Nanobody recognition of Methylobacterium TonB

The surface that this nanobody covers on its target, the protein TonB from Methylobacterium, combines a helix, the segment leading into it and a neighbouring set of strands. All structures and binding outcomes described here come from computation, and none has been measured.

Target sequence: MSSRLLTHGTVLLGLLLVPWPAQARTGVTPAVRNWLSALVTRIDAVDRTDRRGETRGAAGTVVVRVAIAPDGSVRQAEIESSSGSPGLDRRALRAVRGASPFKPPPAELLAETGVADLSVPVQFGP

Starting nanobody: EVQLVESGGGVVQPGGSLRLSCVASRITYPLFMMAWYRQTPGNQRDWLATIFESGRTFYADSVKGRFTVSRDNAKNTVYLQMNSLRPEDTALYYCRDLVLKYWGQGTLVTVSS

Here is the predicted structure of the unmutated complex.
Amino acid sequence: MSSRLLTHGTVLLGLLLVPWPAQARTGVTPAVRNWLSALVTRIDAVDRTDRRGETRGAAGTVVVRVAIAPDGSVRQAEIESSSGSPGLDRRALRAVRGASPFKPPPAELLAETGVADLSVPVQFGP
Amino acid sequence: EVQLVESGGGVVQPGGSLRLSCVASRITYPLFMMAWYRQTPGNQRDWLATIFESGRTFYADSVKGRFTVSRDNAKNTVYLQMNSLRPEDTALYYCRDLVLKYWGQGTLVTVSS
Repeated sequence: MSSRLLTHGTVLLGLLLVPWPAQARTGVTPAVRNWLSALVTRIDAVDRTDRRGETRGAAGTVVVRVAIAPDGSVRQAEIESSSGSPGLDRRALRAVRGASPFKPPPAELLAETGVADLSVPVQFGP
Repeated sequence: EVQLVESGGGVVQPGGSLRLSCVASRITYPLFMMAWYRQTPGNQRDWLATIFESGRTFYADSVKGRFTVSRDNAKNTVYLQMNSLRPEDTALYYCRDLVLKYWGQGTLVTVSS
């Protein structure tokens, strides 16, 4: 009983060694960093080409929660933190949605839920 | 796996200042997009500020001009300098990794006259 059970416990320790290479406890890898930089740049570019002037001159920051599918398409975009201005909030959502599709997210961002789930600040004005 | 630990909270008078720290451990790569949030009892966590790896910063209107977020990449640390504190700034303050979705445990700030 005791020695054989301890031997089986040793096998479980060996299994713990196997999962280590598969764990992404490493932070934001270079691939993820490059993808995120491109994402931010694309959102900014789409907003700069937005010809709707309804919020021109307005200032504020909106935090958008965005879910991005493996193919780079936006599955969901919603306001996480409102600017206090419905117009700026709509503009932020348009910029994020209009940037769809992004480049496919790196696999590291998909491992937990199957989507890249991000909270992205979008700033308008000074 | 990634761990975020906030510190620097305490009790201050209105008009006072505090500097919060958020130290990240168990990481191999630099932090990319880090944020500060705060929470009052019975409410959701409110976003306050974000800082990118590049140093680019974003602020909620309620704290713009009073709070400054900064980072020290060599120490895997993000800071929140809070000046001109008001009683409504009383809250539990959290740092968050916006990419990997990790939260810190929070540090309490009390502003009372």

Residues are numbered sequentially along each chain, without an antibody numbering scheme. At the outset, the binder's CDR1 loop follows target residues T26 to P30 and reaches the helix at L36. CDR2 and framework residue W47 cover target T61, V63 and P121, while CDR3 meets target E80, D117 and S119. Mutations are always in the binder, and each design is built on and compared with the incumbent, the best design so far.

Design 1. Once R96H and K101R are introduced in CDR3, the nanobody becomes a tighter binder in the prediction. R96 had a salt bridge to target E80 and a hydrogen bond to target S119, whereas histidine makes no lasting contact. At 101, arginine keeps lysine's hydrogen bond to S119 but gives up the salt bridge to target D117 and rests against the like-charged target R65. New hydrogen bonds from the binder's backbone to target R25 and R33 may compensate, but neither mutation can be credited alone. Both are carried forward.

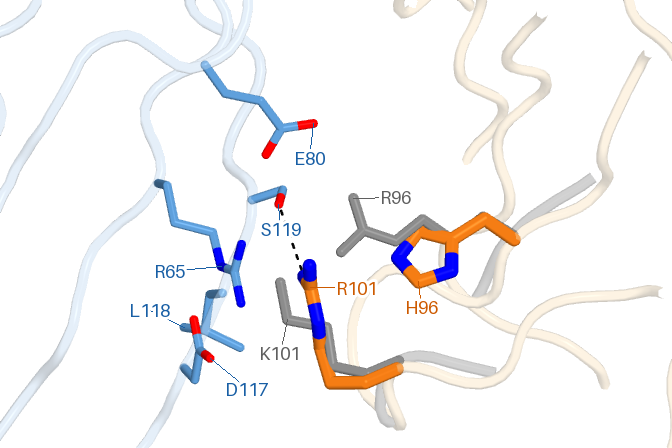
R96H and K101R beside target R65, E80, D117 and S119, with old side chains in gray, new ones in orange and target residues in blue. The close-ups each come from a single predicted structure, whose polar contacts are dashed; the description keeps to bonds found in a majority of the models.

Design 2. Against the incumbent, L100Y in CDR3 is predicted to give a better binder. Leucine lay against target R25, G27 and V28. Tyrosine keeps the side-chain contacts with R25 and V28 and extends to target L109, plausibly because its larger ring spans more nonpolar surface. CDR1 also gains contacts along target T26 to V28, and Y100 is retained.

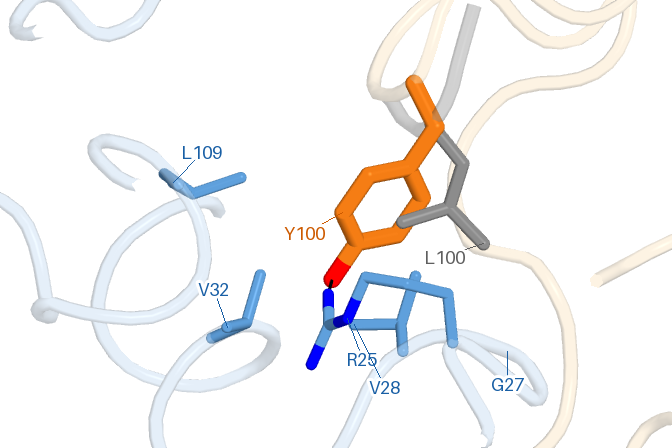
L100Y among target R25, G27, V28 and L109.

Design 3. Consider Y29D in CDR1, which tends to worsen predicted binding. Aspartate preserves the main-chain hydrogen bond with target T26 and the contacts from G27 to T29, but loses the tyrosine's contact with target P30. Binder F52 also parts from target V40. A short, charged side chain may cover this stretch poorly, and the incumbent stands.

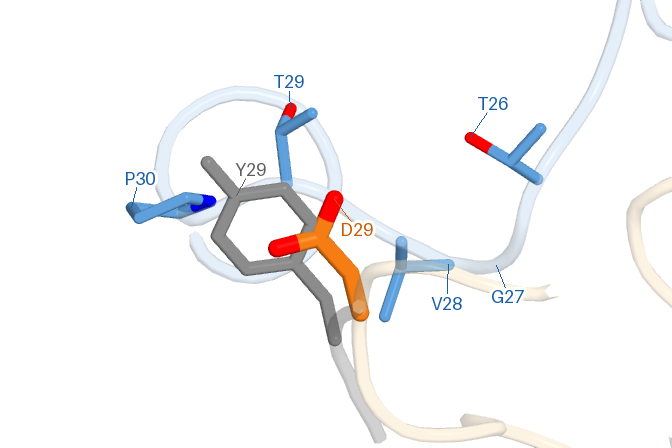
Y29D along target T26 to P30.

Design 4. The mutation Y29E is expected to make the nanobody bind the target better. Of the tyrosine's contacts along target T26 to P30, glutamate keeps only V28, while framework Y37 regains contact with target E80. The contacts do not explain the gain. Since aspartate carries the same charge and fared worse, negative charge alone is an unlikely cause. E29 joins the incumbent.

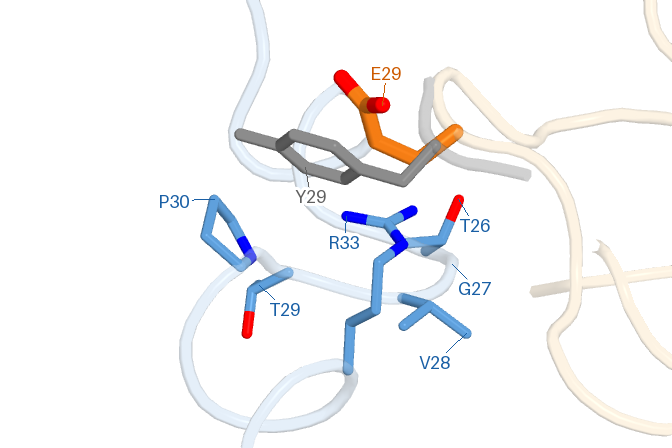
Y29E beside target T26 to P30 and R33.

Design 5. The L31I change in CDR1 hurts predicted binding. Leucine only grazes target G27 and V28, and isoleucine has no persistent partner. A salt bridge appears between binder R101 and target E80, yet the design still falls behind. Branching close to the backbone may disturb the loop, although the contacts say little about this. L31 stays.

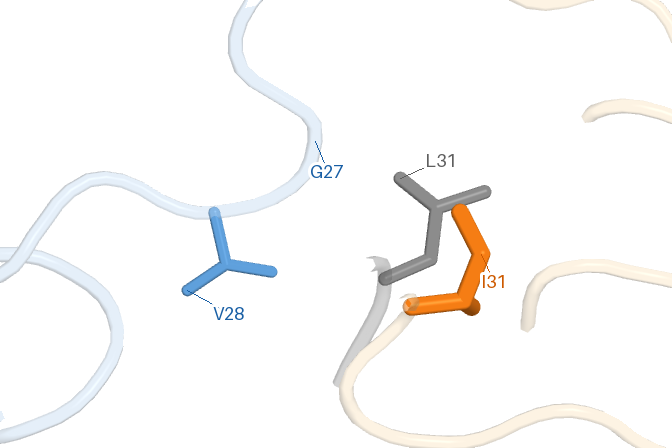
L31I near target G27 and V28.

Design 6. Once Y100R is introduced, the modelled nanobody becomes a much weaker binder. Tyrosine hydrogen-bonded to the backbone of target G27 and leaned on target L109, while arginine merely brushes G27 and V28. The binder moves on the target, and its F58 loses target T61. In this setting, the ring seems to be an anchor that nothing else replaces. The mutation is dropped.

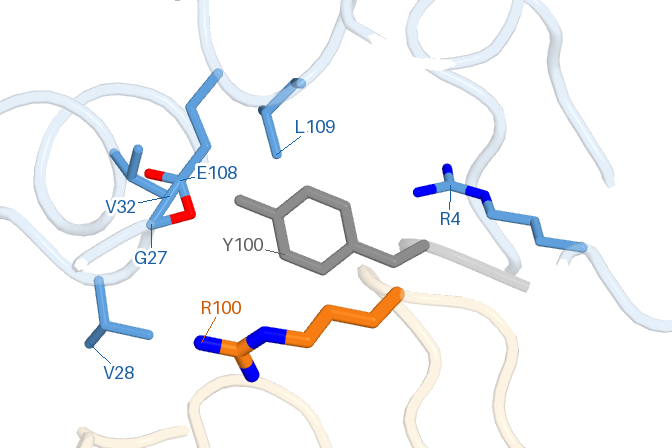
Y100R with target G27, V28, E108 and L109.

Design 7. Against the incumbent, the CDR3 combination of L98D, Y100R and R101K is predicted to yield a better binder. At 98, a main-chain pairing with target S119 gives way to a hydrogen bond from the aspartate side chain to the S119 backbone. K101 bonds to the backbone of target D117 and no longer crowds the positive target R65. R100 has no stable contact. The binder settles into a new position, with its E29, P30 and F32 all meeting target T29. Because Y100R alone was strongly unfavorable, the gain presumably depends on one or both of its companions. All three are carried forward.

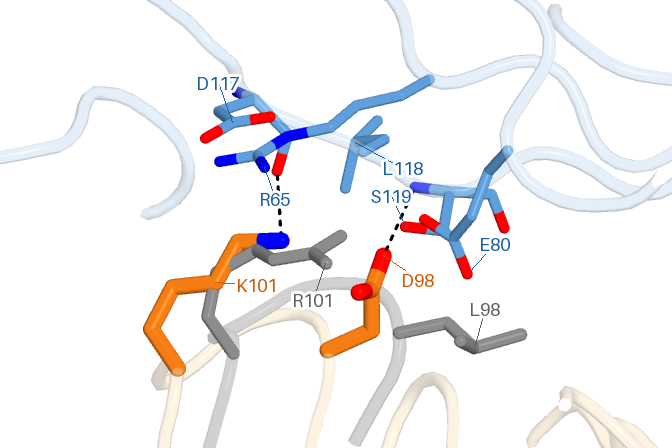
L98D and R101K beside target R65, E80, D117 and S119.

Design 8. Consider F58L in CDR2 with V99Y in CDR3, a pair that tends to worsen predicted binding greatly. In the incumbent, F58 covers target P121 and Q123, and V99 touches target L109. The variant cannot be placed reliably, so its contacts are unknown. Losing a ring over the proline or adding bulk near L109 could be responsible. Neither mutation is kept.

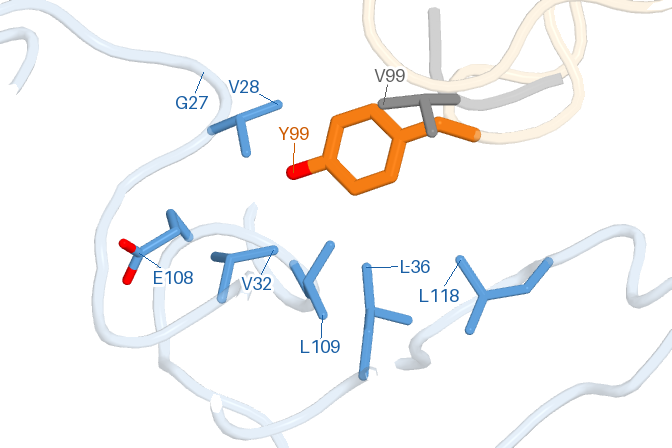
V99Y with target V28, V32, L36 and L109 nearby.

Design 9. With R56K in CDR2, the nanobody is expected to bind the target about as before. Arginine and lysine are both long and positive, and each only skims target V40. This position appears to be peripheral, and the incumbent is unchanged.

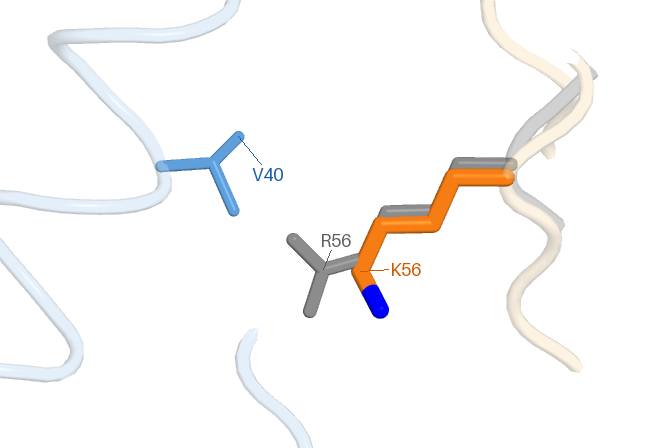
R56K near target V40.

Design 10. The combined R56K and Y59F change in CDR2 is roughly neutral for predicted binding. K56 again makes only glancing contact with target V40. Binder residue 59 hydrogen-bonds to target T61 through its main chain, so removing the tyrosine hydroxyl leaves that bond intact. Neither mutation is adopted.

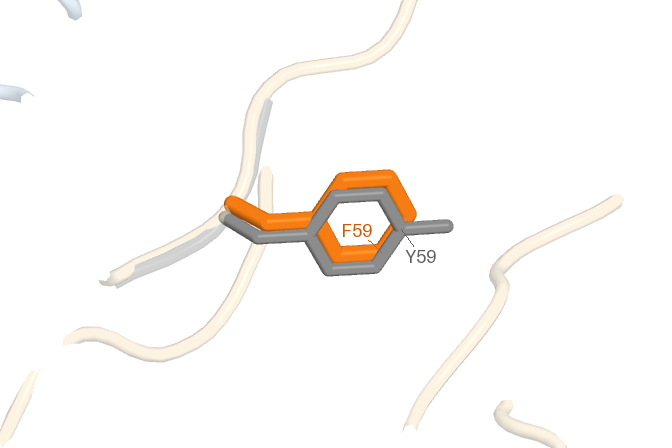
Y59F, with no target residue close enough to be drawn.

Design 11. Once E29F in CDR1 and T50V in CDR2 are introduced, the modelled binder is neither appreciably tighter nor weaker. Phenylalanine exchanges glutamate's contact with target V28 and hydrogen bond to target T29 for a contact with target E108. Valine, close to threonine in shape, still sits on target P121. Binder K101 gains a salt bridge to target D117, while binder M33 loses target L36. These exchanges may balance, and the incumbent remains.

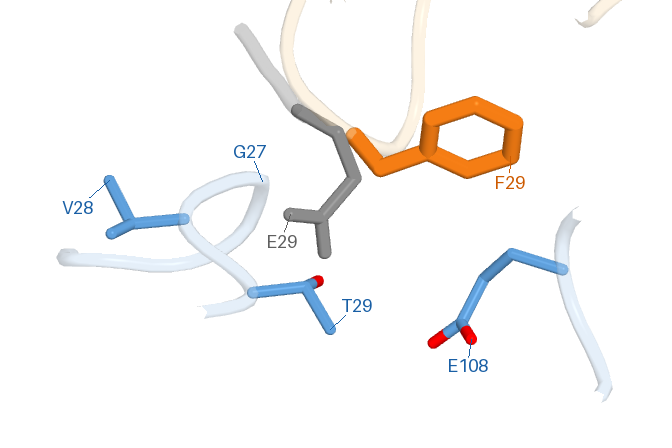
E29F beside target V28, T29 and E108.

Design 12. Against the incumbent, D98W in CDR3 is predicted to leave a far poorer binder. Tryptophan touches target S119 and P121 but loses aspartate's hydrogen bond to the S119 backbone. The binder is displaced, and its E29, P30 and F32 all leave target T29. The strand probably suits a compact hydrogen-bonding partner better than a bulky ring, despite the extra surface the ring offers. D98 stays.

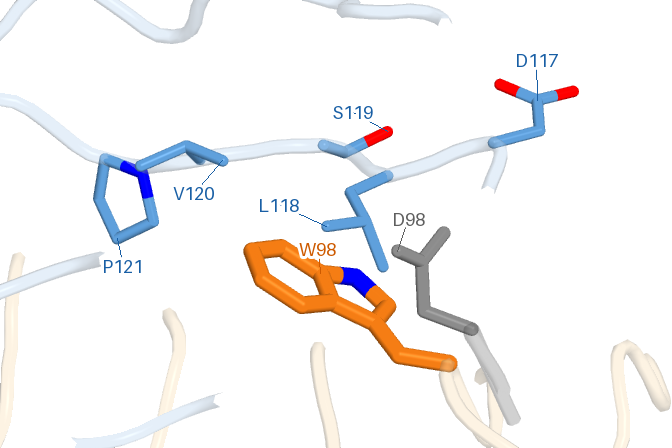
D98W along target D117 to P121.

Design 13. Consider M33V in CDR1 with V99Y in CDR3, which together tend to worsen predicted binding sharply. Methionine reached target L36, whereas the shorter valine has only a faint contact with target L15. Y99 still meets target L109, but the complex rearranges and CDR1 loses its hold on target T29. V99Y has now appeared in two large losses, which casts suspicion on it without isolating it. Both mutations are set aside.

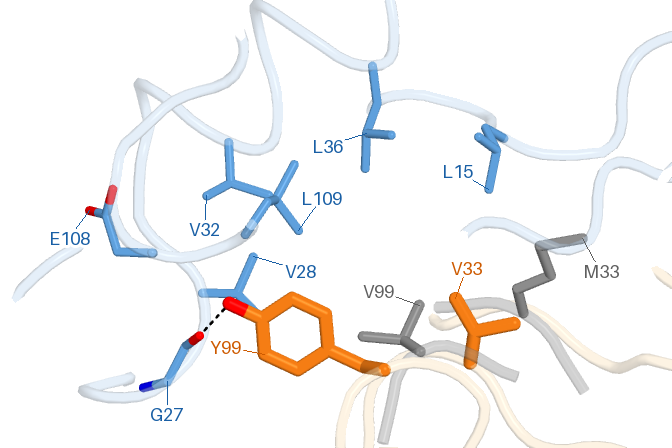
M33V and V99Y among target L15, V32, L36 and L109.

Design 14. Together, F32Y and M33A in CDR1 and R56F in CDR2 are expected to make the nanobody bind much worse. F32 fitted against target T29, V32 and L36, and tyrosine retains only V32. A33 no longer reaches target L36, and F56 finds no steady partner. The binder changes position, and its Y37 loses the hydrogen bond to target E80. Uncovering the nonpolar helix face is a plausible cause, though the three effects cannot be separated. None is carried forward.

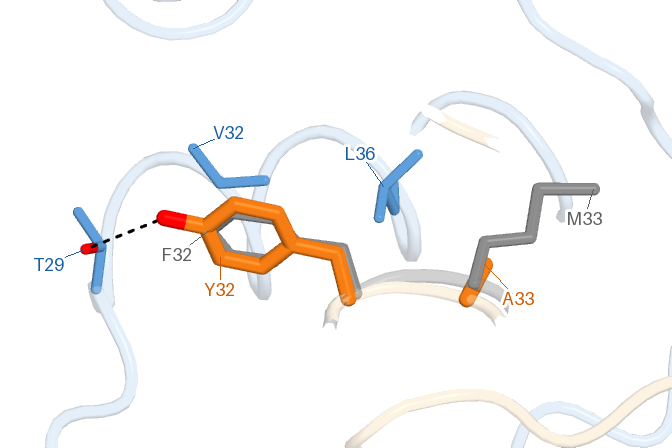
F32Y and M33A at target T29, V32 and L36, with the old binder laid onto the new pose.

Design 15. The paired change of M33E in CDR1 and F52G in CDR2 badly hurts predicted binding. In the incumbent, M33 touches target L36, and F52 bridges target L36, V40 and P121, linking helix to strand. No trustworthy arrangement emerges for the variant. Deleting that ring while putting a charge beside a nonpolar patch would be expected to cost dearly, but the explanation remains an inference. The incumbent holds.

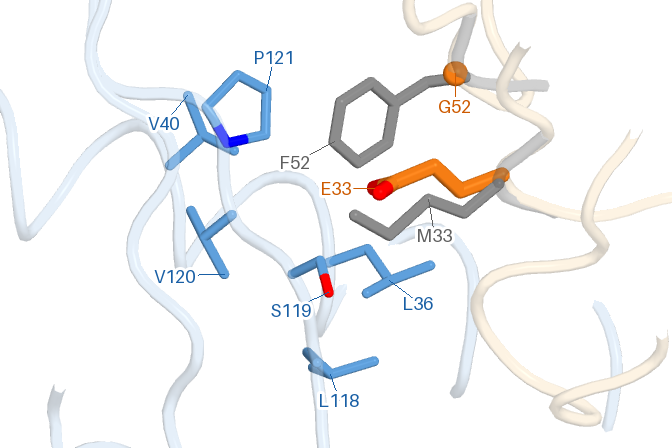
M33E and F52G near target L36, V40 and P121, with the variant laid onto the earlier design's pose.

Design 16. Once E29W is introduced in CDR1, the nanobody is predicted to bind about as tightly as the incumbent. Tryptophan keeps the contact with target V28 and adds target E108, but gives up the hydrogen bond to target T29. As in design 11, a large ring fits here without benefit, suggesting that the position has room to spare. E29 stays.

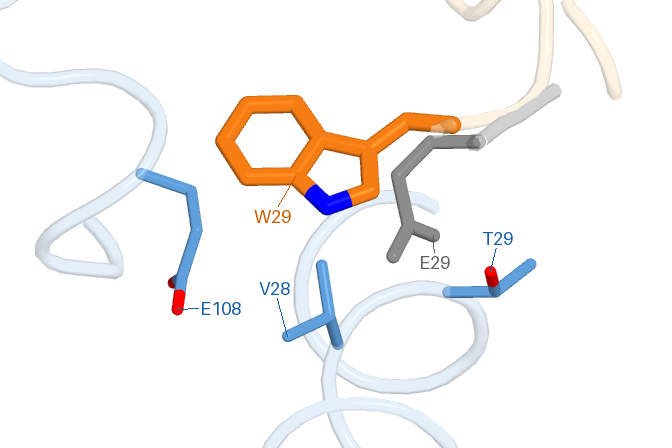
E29W beside target V28, T29 and E108.

Design 17. Against the incumbent, P30L in CDR1 with F58M and Y59T in CDR2 is predicted to produce a much poorer binder. Proline rested on target T29, whereas leucine lies against target G27 and pairs with its backbone. M58 still covers target P121 and Q123, but residue 59 loses its main-chain bond to target T61. The binder slides, drawing its F32 away from target T29 and V32. The loss may start in either loop, and all three mutations are discarded.

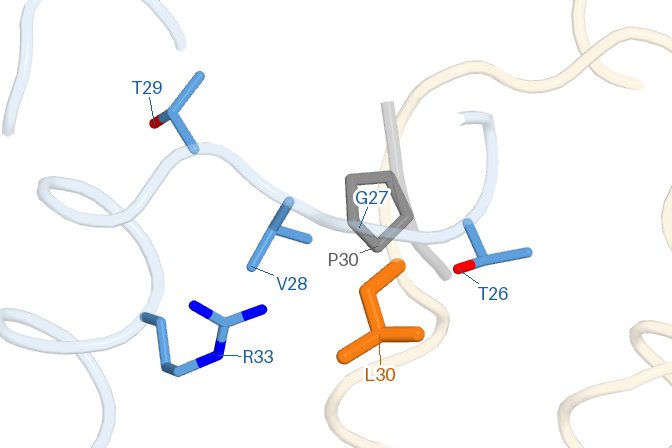
P30L along target T26 to T29 and R33.

Design 18. Consider P30Q in CDR1, which tends to leave predicted binding about where it was. Glutamine takes over proline's contact with target T29, although the neighbouring binder E29 loses its hydrogen bond to that residue. Neither the proline ring nor that bond appears essential. The incumbent is retained.

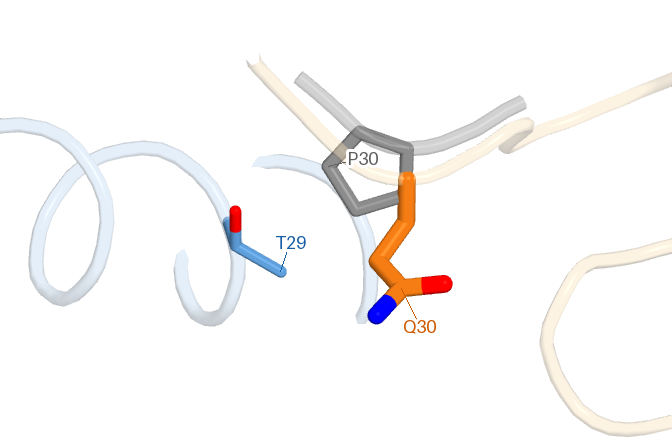
P30Q against target T29.

The best design overall is design 7, which carries Y29E, R96H, L98D and L100R, with position 101 restored to lysine. It is predicted to bind far better than the starting nanobody, and its interface is modelled with confidence.

Final nanobody: EVQLVESGGGVVQPGGSLRLSCVASRITEPLFMMAWYRQTPGNQRDWLATIFESGRTFYADSVKGRFTVSRDNAKNTVYLQMNSLRPEDTALYYCHDDVRKYWGQGTLVTVSS

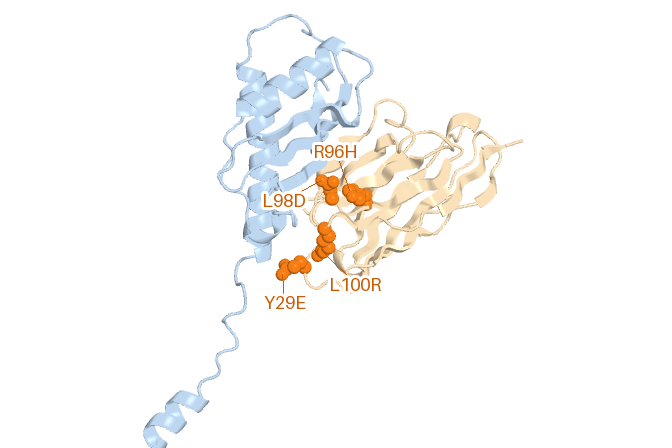
The final complex, with the target in pale blue, the binder in pale orange and the side chains that differ from the start as orange spheres.

The predictions favor a binder that lays nonpolar side chains across both the helix and the strands of TonB. Binder F32 and M33 cover the helix around target V32 and L36, F52 links L36 and V40 to P121, and W47 and F58 cover the strands around target T61, V63, P121 and Q123. Polar contacts border this core, with binder E53 paired to target R33 and binder Y37 to target E80, although those two positions and W47 were never varied.

In CDR3, the predictions favor a compact hydrogen-bonding aspartate at 98 for the backbone of target S119, together with valine at 99 against target L109 and lysine at 101 beside target D117. Position 100 is best served by tyrosine among the residues tried in the earlier arrangement, and arginine succeeds only alongside D98 and K101. In CDR1, leucine is preferred to isoleucine at 31, and glutamate to aspartate at 29, where large rings are also tolerated in the final arrangement. Glutamine at 30, valine at 50, lysine at 56 and phenylalanine at 59 appear in designs with little predicted change.

The clearest things to avoid are tryptophan at 98 and removal of Y100 on its own. Tyrosine at 99 and replacements at 32, 33, 52 or 58 also accompany large predicted losses, though always in combination with other mutations. With the binder in its final position, every rearrangement that pulls CDR1 away from target T29 comes with much weaker predicted binding.